Q: The target is a phage protein from a Gammaproteobacteria bacterium: MKYTFKAIKYSRNVNLFENSYSDHEAAMQAAFAYVDLYVDNNKAIEELVKTAIKGGTDTSLSFTHDDTTFIIEPENNLQ

The starting antibody Fv, numbered sequentially along each chain, is: VH: QVQLVQSGPEVKKPGTSMKISCKASGFTDTWTRFQWVRQARGQRLEWIGWIKLNSGTTNYAQKFQERVTITRDMSTSTAYMELSSLRSEDTAVYYCAAKPSSDGEADYWGQGTLVTVSS VL: DIQMTQSPSSLSASVGDRVTITCRASQSINGFLNWYQQKPGRAPKLLIYAANKRASGVPSRFSGSGSGTDFTLTISSLQPEDFATYYCQQLYYRVFTFGQGTKLEIK

Backbone model:
């Protein structure tokens, strides 16, 4: 099952990053890489770690930091 | 209007150092990432390093690790790049590029700074 | 350091042609890839970010694809102003490596 990782500023309708991955782990790796490289704030890393622990390995994840929402979700939802 | 303005051209002798600046203006926040890239005449783009403006964290290409220092001044949204022990092969146009944290669909490049190293 | 290899190194094409330029990473870069256009004497201009998203103001004839090691830039109908050198850049690893460039000449 493929997963999408997105980084979106909904208040500005801006898609900062979006791509498709072969499994949940690959999407999580992309999320960690994005936050580590492009979000210059330790709180964002902490929130991502907390969200990952709480969600487990095969669930949809989302969190918002500094007006940016980070989403990992399965593809091929009906809409 | 968002703009990156680099310091003016420099002529240097081998063995000396150069330091060039890149000031970001027109951004709505002070958070941004700066990268430095150079291009010798007729050659490919060559990545030098980046700095995270807020934390000051840097990373450099291995080729430049021992000679480059990238710094920033958060109060002026300015990045600096210093290259030491200059050689004639360091003659190039040096670019800065920045992506403001509030604008994911755009990337901004300075006008370039020509650094000429000759005896 | 990760290697980024572009193909071809140069090509010639006519106005209206469909053009494809490829970029291969030596390791997966998980879609963290930019495409740039550079005209002589000018700074590079961002065309595509995140492998497949057009930057602001970039014409819809430019598109990108890929998510692992193999990436393409496509110009669906070449225009005279598209004469330039095109570069890919990976932004996944902490050293942001460029490809060697592809020079596009318009006949």
């Amino acid at each position: 099952m493929k997963y999408t990782f997105k980084a979106i500023k909904y208040s500005r309708n801006v898609n900062l990053f979006e791509n498709s991955y072969s499994d949940h782990e690959a999407a999580m790796q992309a999320a960690f890489a994005y936050v580590d490289l492009y979000v210059d704030n330790n709180k964002a890393i902490e929130e991502l770690v907390k969200t990952a622990i709480k969600g487990g390995t095969d669930t949809s994840l989302s969190f918002t930091h500094d007006d940016t929402t980070f989403i990992i979700e399965p593809e091929n939802n009906l809409q | 209007q968002v703009q990156l303005v680099q310091s003016g051209p420099e002529v240097k002798k081998p063995g000396t150092s150069m330091k060039i600046s890149c000031k970001a203006s027109g951004f709505t926040d002070t958070w941004t990432r700066f990268q430095w890239v150079r291009q010798a005449r007729g050659q490919r783009l060559e990545w030098i390093g980046w700095i995270k403006l807020n934390s000051g964290t840097t990373n450099y290409a291995q080729k430049f690790q021992e000679r480059v220092t990238i710094t920033r001044d958060m109060s002026t949204s300015t990045a600096y790049m210093e290259l030491s022990s200059l050689r004639s092969e360091d003659t190039a146009v040096y670019y800065c590029a920045a992506k403001p944290s509030s604008d994911g669909e755009a990337d901004y490049w300075g006008q370039g700074t020509l650094v000429t190293v000759s005896s | 350091d990760i290697q980024m290899t572009q193909s071809p190194s140069s090509l010639s094409a006519s106005v209206g042609d469909r053009v494809t330029i490829t970029c291969r990473a030596s390791q997966s870069i998980n879609g963290f890839l930019n495409w740039y256009q550079q005209k002589p004497g000018r700074a590079p201009k961002l065309l595509i970010y995140a492998a497949n998203k057009r930057a602001s103001g970039v014409p819809s004839r430019f598109s990108g694809s890929g998510s692992g090691t193999d990436f393409t830039l496509t110009i669906s109908s070449l225009q005279p102003e598209d004469f330039a050198t095109y570069y890919c850049q990976q932004l996944y690893y902490r050293v942001f490596t460029f490809g060697q460039g592809t020079k596009l000449e318009i006949k």

A: All structures and outcomes here are computed predictions, and none comes from measurement.

Q: What does heavy T57R do?

A: It is predicted to bind about as well as the starting design, which stays the parent. Heavy Thr57 makes no lasting contact, and arginine only grazes target Asp36, apparently too lightly for their opposite charges to matter.

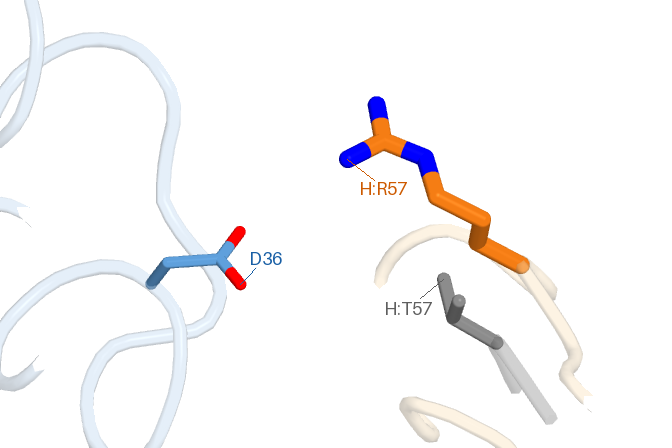
Heavy T57R is shown near target Asp36, with the old side chain gray, the new one orange and the target blue. Only one of the repeated predictions is pictured each time, with dashes for its possible hydrogen bonds; the text goes by what most predictions agree on, which may be fewer bonds.

Q: What about heavy G104P + light L91V?

A: This variant is predicted to bind better and becomes the parent. In CDR-H3, heavy Gly104 only brushes target Val14 and Leu16, whereas proline rests against target Leu16 and Tyr38. Light Val91 trades leucine's backbone hydrogen bond to target Tyr38 for packing against target Leu37. Heavy Thr32 also gains contact with target Val39 and Asp40, and the heavy Ser102 backbone bonds to target Lys9. Proline may stiffen the loop while covering nonpolar surface, but neither mutation can be credited alone.

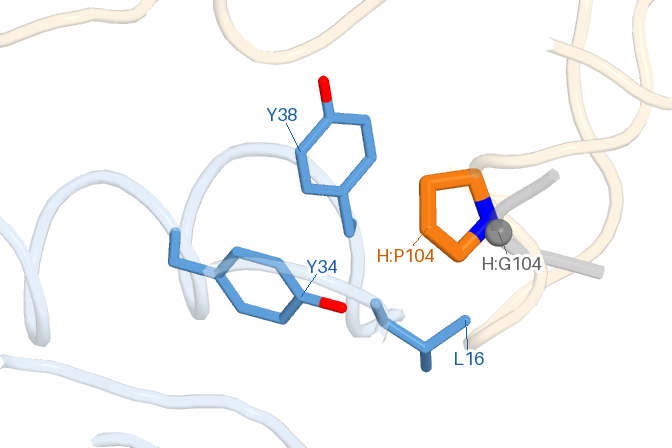
Heavy G104P appears with target Leu16, Tyr34 and Tyr38, the old binder overlaid on the new pose.

Q: How does heavy W31Y + light Y49L fare?

A: It comes out behind in the prediction. Heavy Tyr31 engages target Asp40 and Asn41, where tryptophan only skims Asp40. However, light Leu49 loses the framework tyrosine's packing and hydrogen bond with target Leu16, and heavy Thr32 loses its packing too. These losses seem to outweigh the gains.

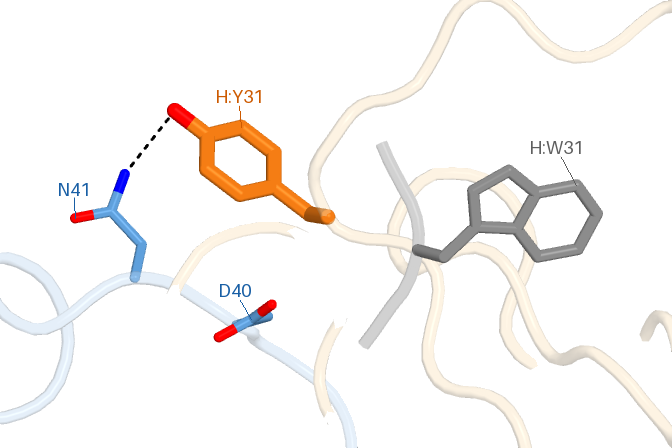
Heavy W31Y is shown beside target Asp40 and Asn41.

Q: And heavy S102R + light N30I + light N52A?

A: The combination is expected to reduce affinity. Heavy Arg102 forms a salt bridge with target Asp66 but gives up serine's backbone pairing with target Tyr38, a possible cost. Light Ile30 shifts its packing from target Tyr21 to Gln29 and Ala30, and light Ala52 drops a faint contact with target Glu18.

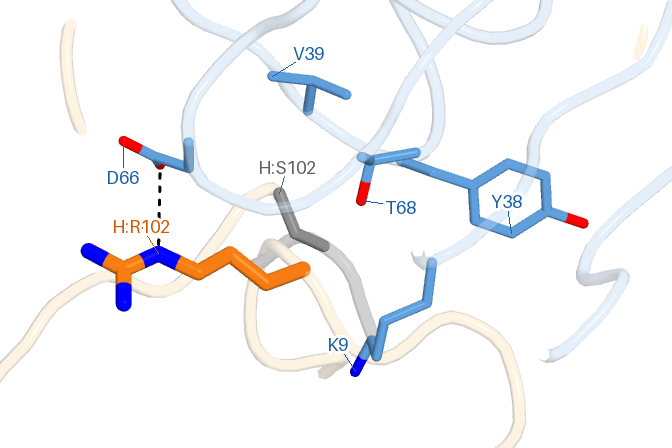
Heavy S102R is drawn with target Lys9, Tyr38, Val39, Asp66 and Thr68.

Q: What happens with light F32M + K53F + V91P?

A: Predicted binding is far worse, and no reliable pose emerges. In the parent, light Phe32 nestles among target Phe17, Ala30, Ala33, Tyr34 and Leu37, light Lys53 hydrogen-bonds to target Asn15, and light Val91 meets target Leu37. Disturbing this largely hydrophobic cluster may be responsible, but the new contacts cannot be read.

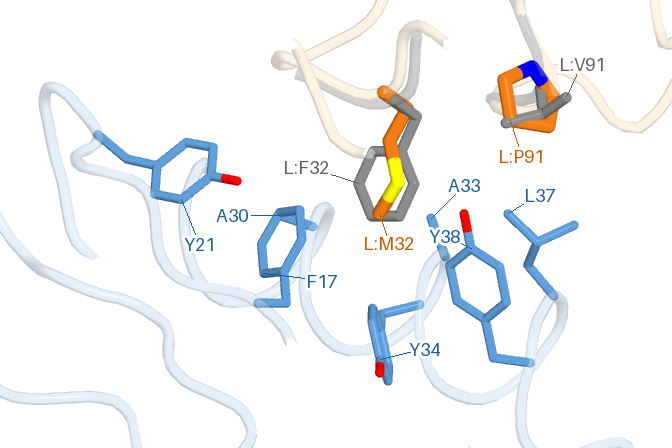
Light F32M + V91P appears with target Phe17, Tyr21, Ala30, Ala33, Tyr34, Leu37 and Tyr38.

Q: What comes of heavy T32I + N54R?

A: It is predicted to bind worse. Heavy Thr32 lies against target Tyr38, Val39 and Asp40, while isoleucine scarcely reaches Asp40, suggesting that a small polar residue fits better. Heavy Arg54 loses asparagine's faint contact with target Asp40, and the salt bridge from heavy Arg33 to target Asp36 disappears.

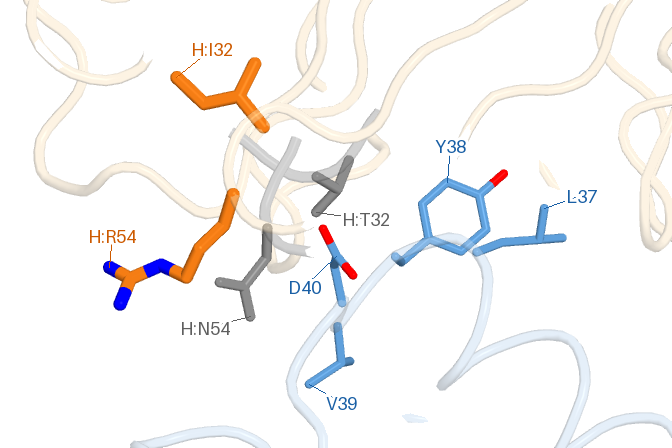
Heavy T32I + N54R is shown with target Leu37, Tyr38, Val39 and Asp40.

Q: How about heavy S102E + light A50I + light K53Y?

A: The prediction puts it behind the parent. Heavy Glu102 keeps serine's backbone bonds but brings negative charge near target Asp66, which probably repels it. Light Ile50 extends alanine's packing to target Tyr34 and Tyr38, and light Tyr53 hydrogen-bonds to the target Glu18 backbone instead of Asn15. Light Phe32 meanwhile loses target Phe17, perhaps through crowding.

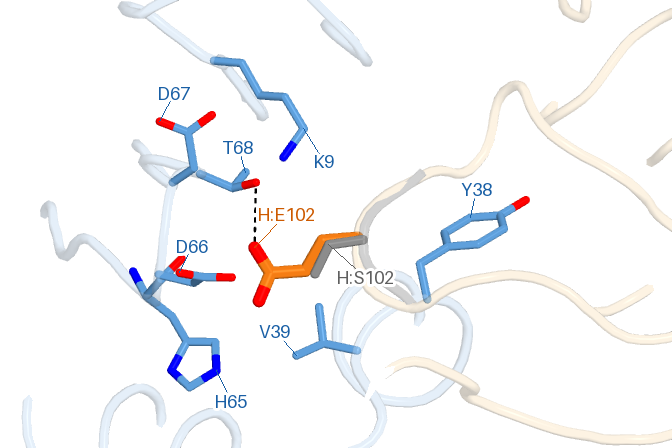
Heavy S102E is drawn with target Lys9, Tyr38, Val39, His65, Asp66, Asp67 and Thr68.

Q: And heavy W31R + R33M + P104L?

A: Affinity is expected to fall. Heavy Arg31 gains a salt bridge to target Asp66, but neutral heavy Met33 loses arginine's salt bridge and hydrogen bond to target Asp36. Heavy Leu104 contacts target Tyr34 and Tyr38 rather than Leu16 and Tyr38, and heavy Thr32 loses its packing. Any of these losses could contribute.

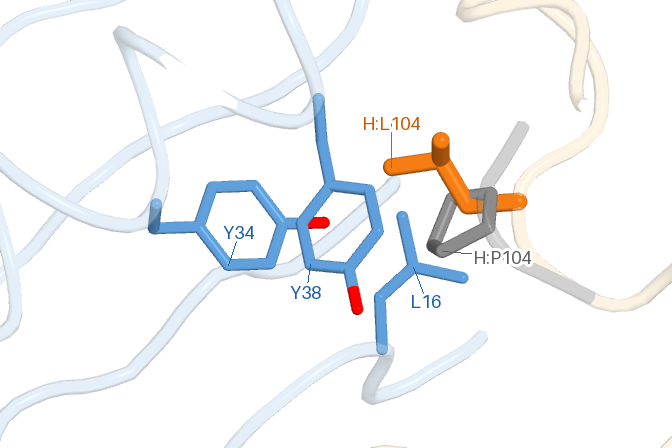
Heavy P104L is shown beside target Leu16, Tyr34 and Tyr38.

Q: What does heavy P104E + light N34I + light Y92L do?

A: It comes out far behind in the prediction, without a trustworthy pose. The parent sets heavy Pro104 against target Leu16 and Tyr38, light Asn34 near target Tyr38, and light Tyr92 on target Ala33. Putting a charge into proline's nonpolar niche is a plausible but unproven cause.

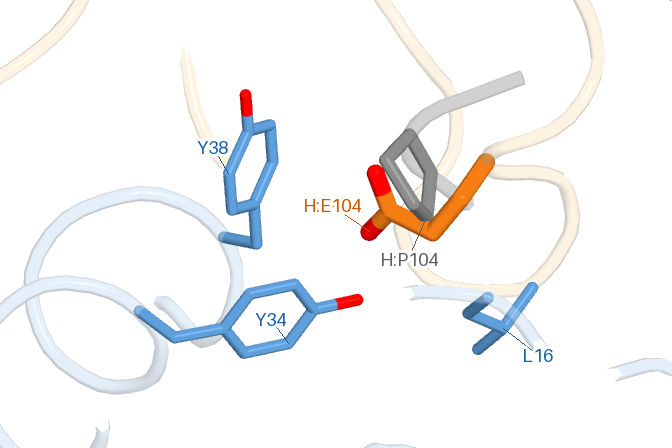
Heavy P104E appears with target Leu16, Tyr34 and Tyr38.

Q: What about heavy S101R + heavy P104R + light G31P?

A: This variant is predicted to bind far worse, and its placement is uncertain. In the parent, heavy Ser101 skims target Tyr38 through Asp40, and light Gly31 skims target Phe17 and Asn19. The arginines might overcrowd CDR-H3, or proline might distort CDR-L1.

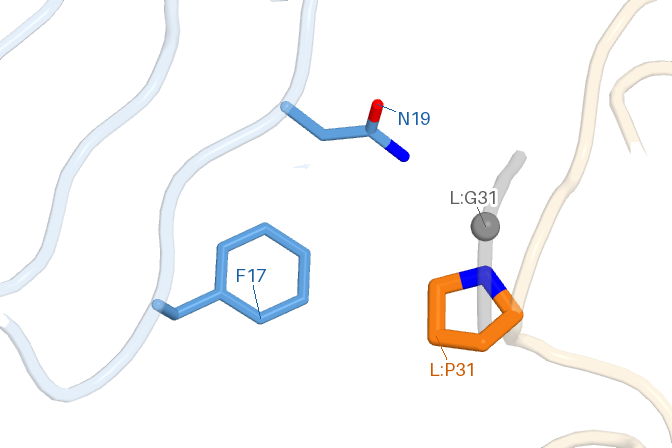
Light G31P is drawn with target Phe17 and Asn19.

Q: What is the effect of light F32L alone?

A: It is expected to reduce affinity sharply. Light Leu32 keeps target Phe17, Ala33 and Tyr34 but no longer reaches Ala30 or Leu37, and light Tyr49 stops packing against target Leu16. Hydrophobicity alone seems insufficient here: the broad aromatic ring probably fills the space between the target's strand and helix.

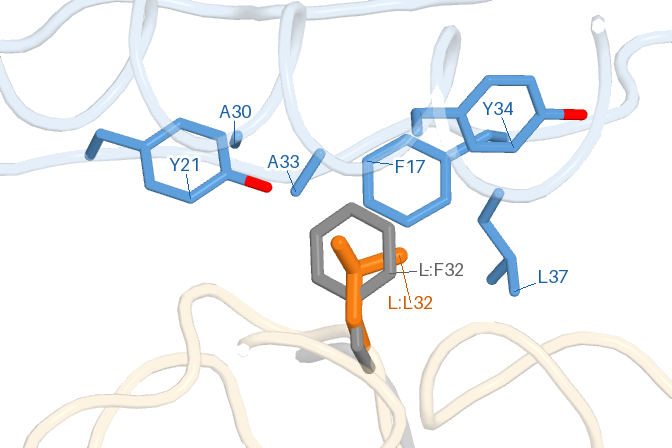
Light F32L is shown among target Phe17, Tyr21, Ala30, Ala33, Tyr34 and Leu37.

Q: And heavy D103E?

A: It comes out ahead in the prediction and becomes the parent. Heavy Asp103 has no stable contact, while the longer glutamate just reaches target Lys9. Heavy Lys52 gains a salt bridge to target Asp40, and heavy Glu105 leaves target Leu16. Charge attraction may help, though such a faint direct contact explains little.

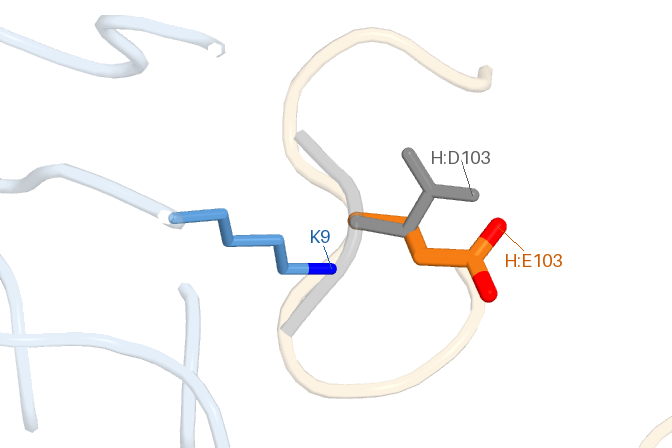
Heavy D103E is shown near target Lys9.

Q: How does light F32L + F96L compare?

A: It is predicted to bind far worse. Of phenylalanine's partners, light Leu32 retains only target Phe17, while light Leu96 loses a slight contact with target Leu37. Since light F32L is very costly alone, the role of light F96L is unclear.

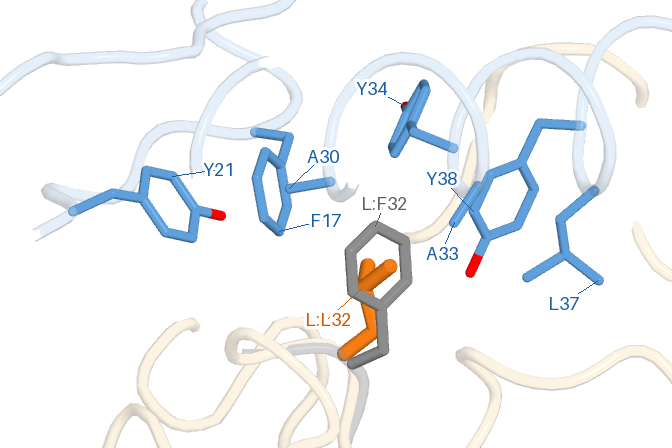
Light F32L appears with target Phe17, Tyr21, Ala30, Ala33, Tyr34, Leu37 and Tyr38.

Q: What happens with heavy T32W + light N34V + light Y49L?

A: A large drop in affinity is expected. Heavy Trp32 loses threonine's contacts with target Tyr38 and Asp40, perhaps because it is too bulky. Light Val34 no longer grazes target Tyr38, and light Leu49, lacking tyrosine's ring and hydroxyl, hardly meets target Leu16. Salt bridges from heavy Arg33 to target Asp36 and heavy Lys52 to target Asp40 also vanish.

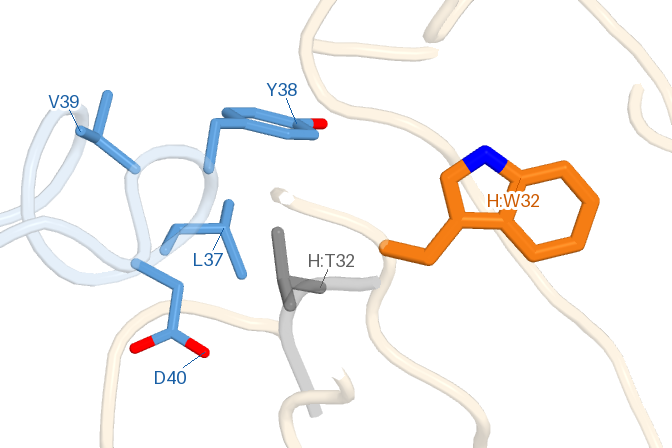
Heavy T32W is drawn with target Leu37, Tyr38, Val39 and Asp40.

Q: What about light N30Y + Y92F + R94Y?

A: These mutations are expected to enhance affinity and are carried forward. Light Tyr30 keeps asparagine's contacts with target Tyr21, adds packing against target Ala26 and Gln29, and hydrogen-bonds to that glutamine. Light Phe92 still covers target Ala33, light position 94 remains out of contact, and light Phe32 gains target Tyr38. Wider coverage of the helix is a likely reason, although no variant isolates it.

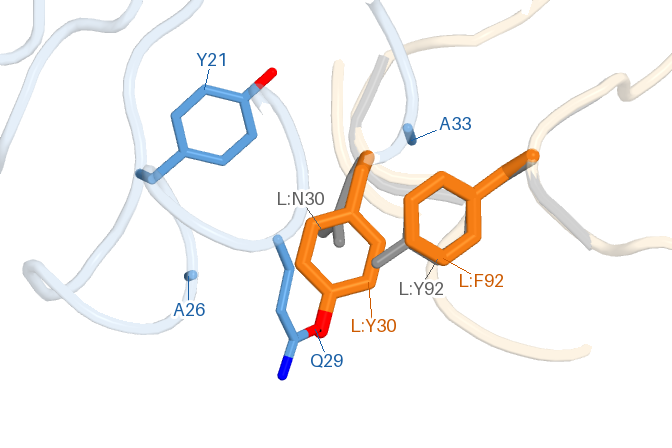
Light N30Y + Y92F is shown with target Tyr21, Ala26, Gln29 and Ala33.

Q: And heavy N54E + light Y49M?

A: It falls behind the new parent in the prediction. Heavy Glu54 gains a backbone hydrogen bond to target Asp40 but puts like charges together. Light Met49 loses tyrosine's hydrogen bond and close fit with target Leu16, and heavy Ser101 and Ser102 lose their hydrogen bonds. Both repulsion and lost contacts may count.

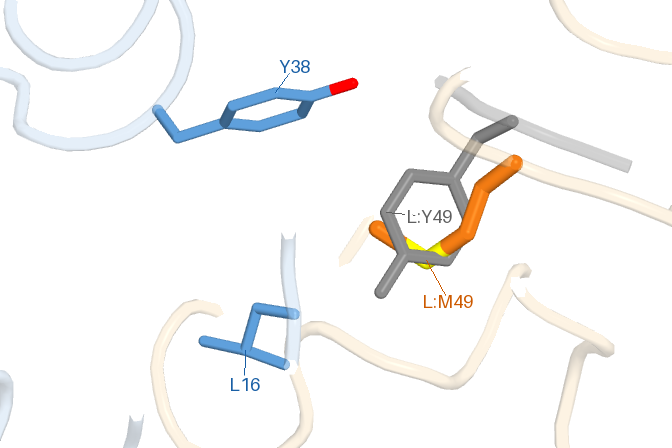
Light Y49M appears beside target Leu16 and Tyr38.

Q: How does heavy W31S + S55T + T57R fare?

A: Predicted binding is much worse. None of the original residues holds the target steadily. Heavy Ser31 stays free, heavy Thr55 brushes target Asp40, and heavy Arg57 forms a salt bridge with that aspartate. Yet heavy Thr32 loses its packing, and heavy Arg33 its hydrogen bond to target Asp36. The mutated residues' contacts do not explain the drop, so the loops may have shifted.

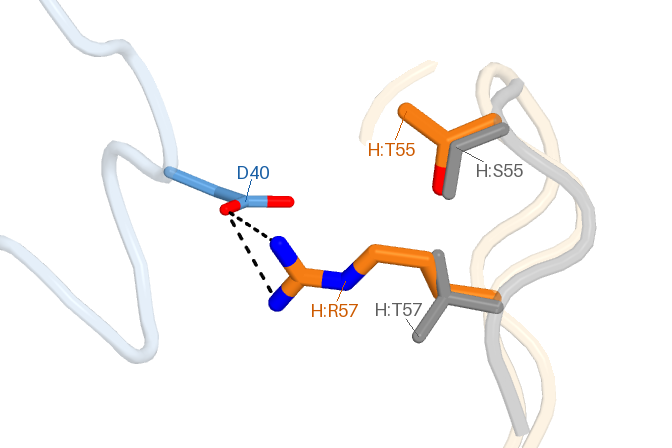
Heavy S55T + T57R is shown near target Asp40, the old binder overlaid on the new pose.

Q: What does heavy W31S + R33L do?

A: It is predicted to bind worse. Heavy Ser31 picks up only glancing contacts. Heavy Leu33 merely skims target Leu37 and Tyr38 and cannot reproduce arginine's bonds to target Asp36. Heavy Lys52 also loses its salt bridge to that aspartate, suggesting that charge pairing matters there.

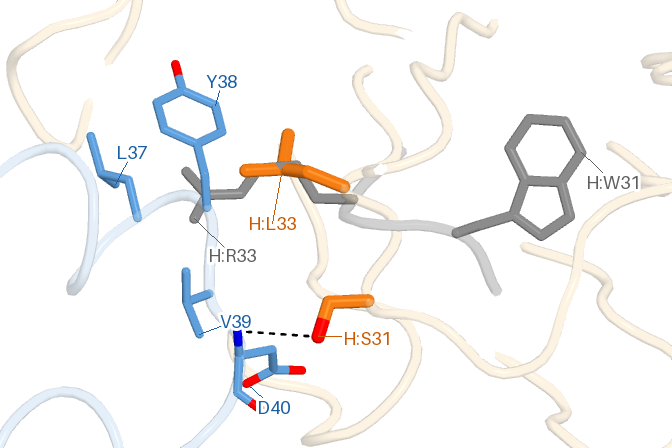
Heavy W31S + R33L appears with target Leu37, Tyr38, Val39 and Asp40, the old binder overlaid on the new pose.

Q: Which design is best overall?

A: The one carrying heavy D103E + G104P and light N30Y + L91V + Y92F + R94Y, which is predicted to bind far better than the start: VH: QVQLVQSGPEVKKPGTSMKISCKASGFTDTWTRFQWVRQARGQRLEWIGWIKLNSGTTNYAQKFQERVTITRDMSTSTAYMELSSLRSEDTAVYYCAAKPSSEPEADYWGQGTLVTVSS VL: DIQMTQSPSSLSASVGDRVTITCRASQSIYGFLNWYQQKPGRAPKLLIYAANKRASGVPSRFSGSGSGTDFTLTISSLQPEDFATYYCQQVFYYVFTFGQGTKLEIK

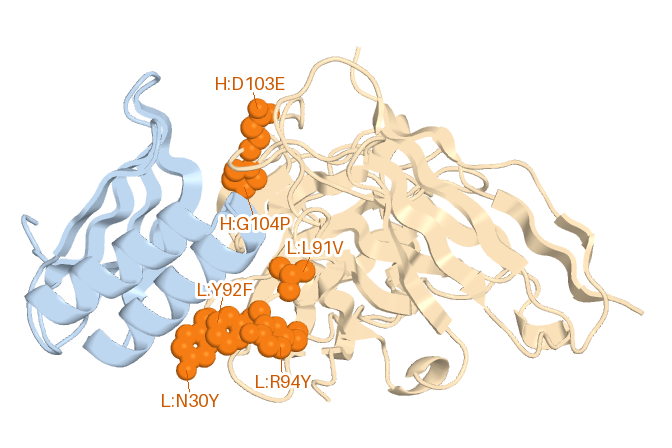
The whole final complex shows the target in pale blue, the binder in pale orange and the changed side chains as orange spheres.

Q: What does this target want from a binder?

A: The predictions favor close hydrophobic coverage of target Leu16, Phe17 and the neighboring helix. Phenylalanine at light 32 has the clearest support. Around it, they favor tyrosines that both pack and hydrogen-bond at light 30 and 49, an aromatic ring at light 92, and compact nonpolar residues at light 91 and heavy 104, though that evidence comes from combined mutations.

At the polar edge, they favor heavy Arg33 and Lys52 facing target Asp36 and Asp40, heavy Glu103 near target Lys9, and small polar residues at heavy 32, 101 and 102. They disfavor leucine at light 32, aliphatic replacements at light 49 or heavy 33, bulk at heavy 32, charge at heavy 104, and acidic side chains beside target Asp40 or Asp66. A new peripheral salt bridge does not appear to repay the loss of established contacts.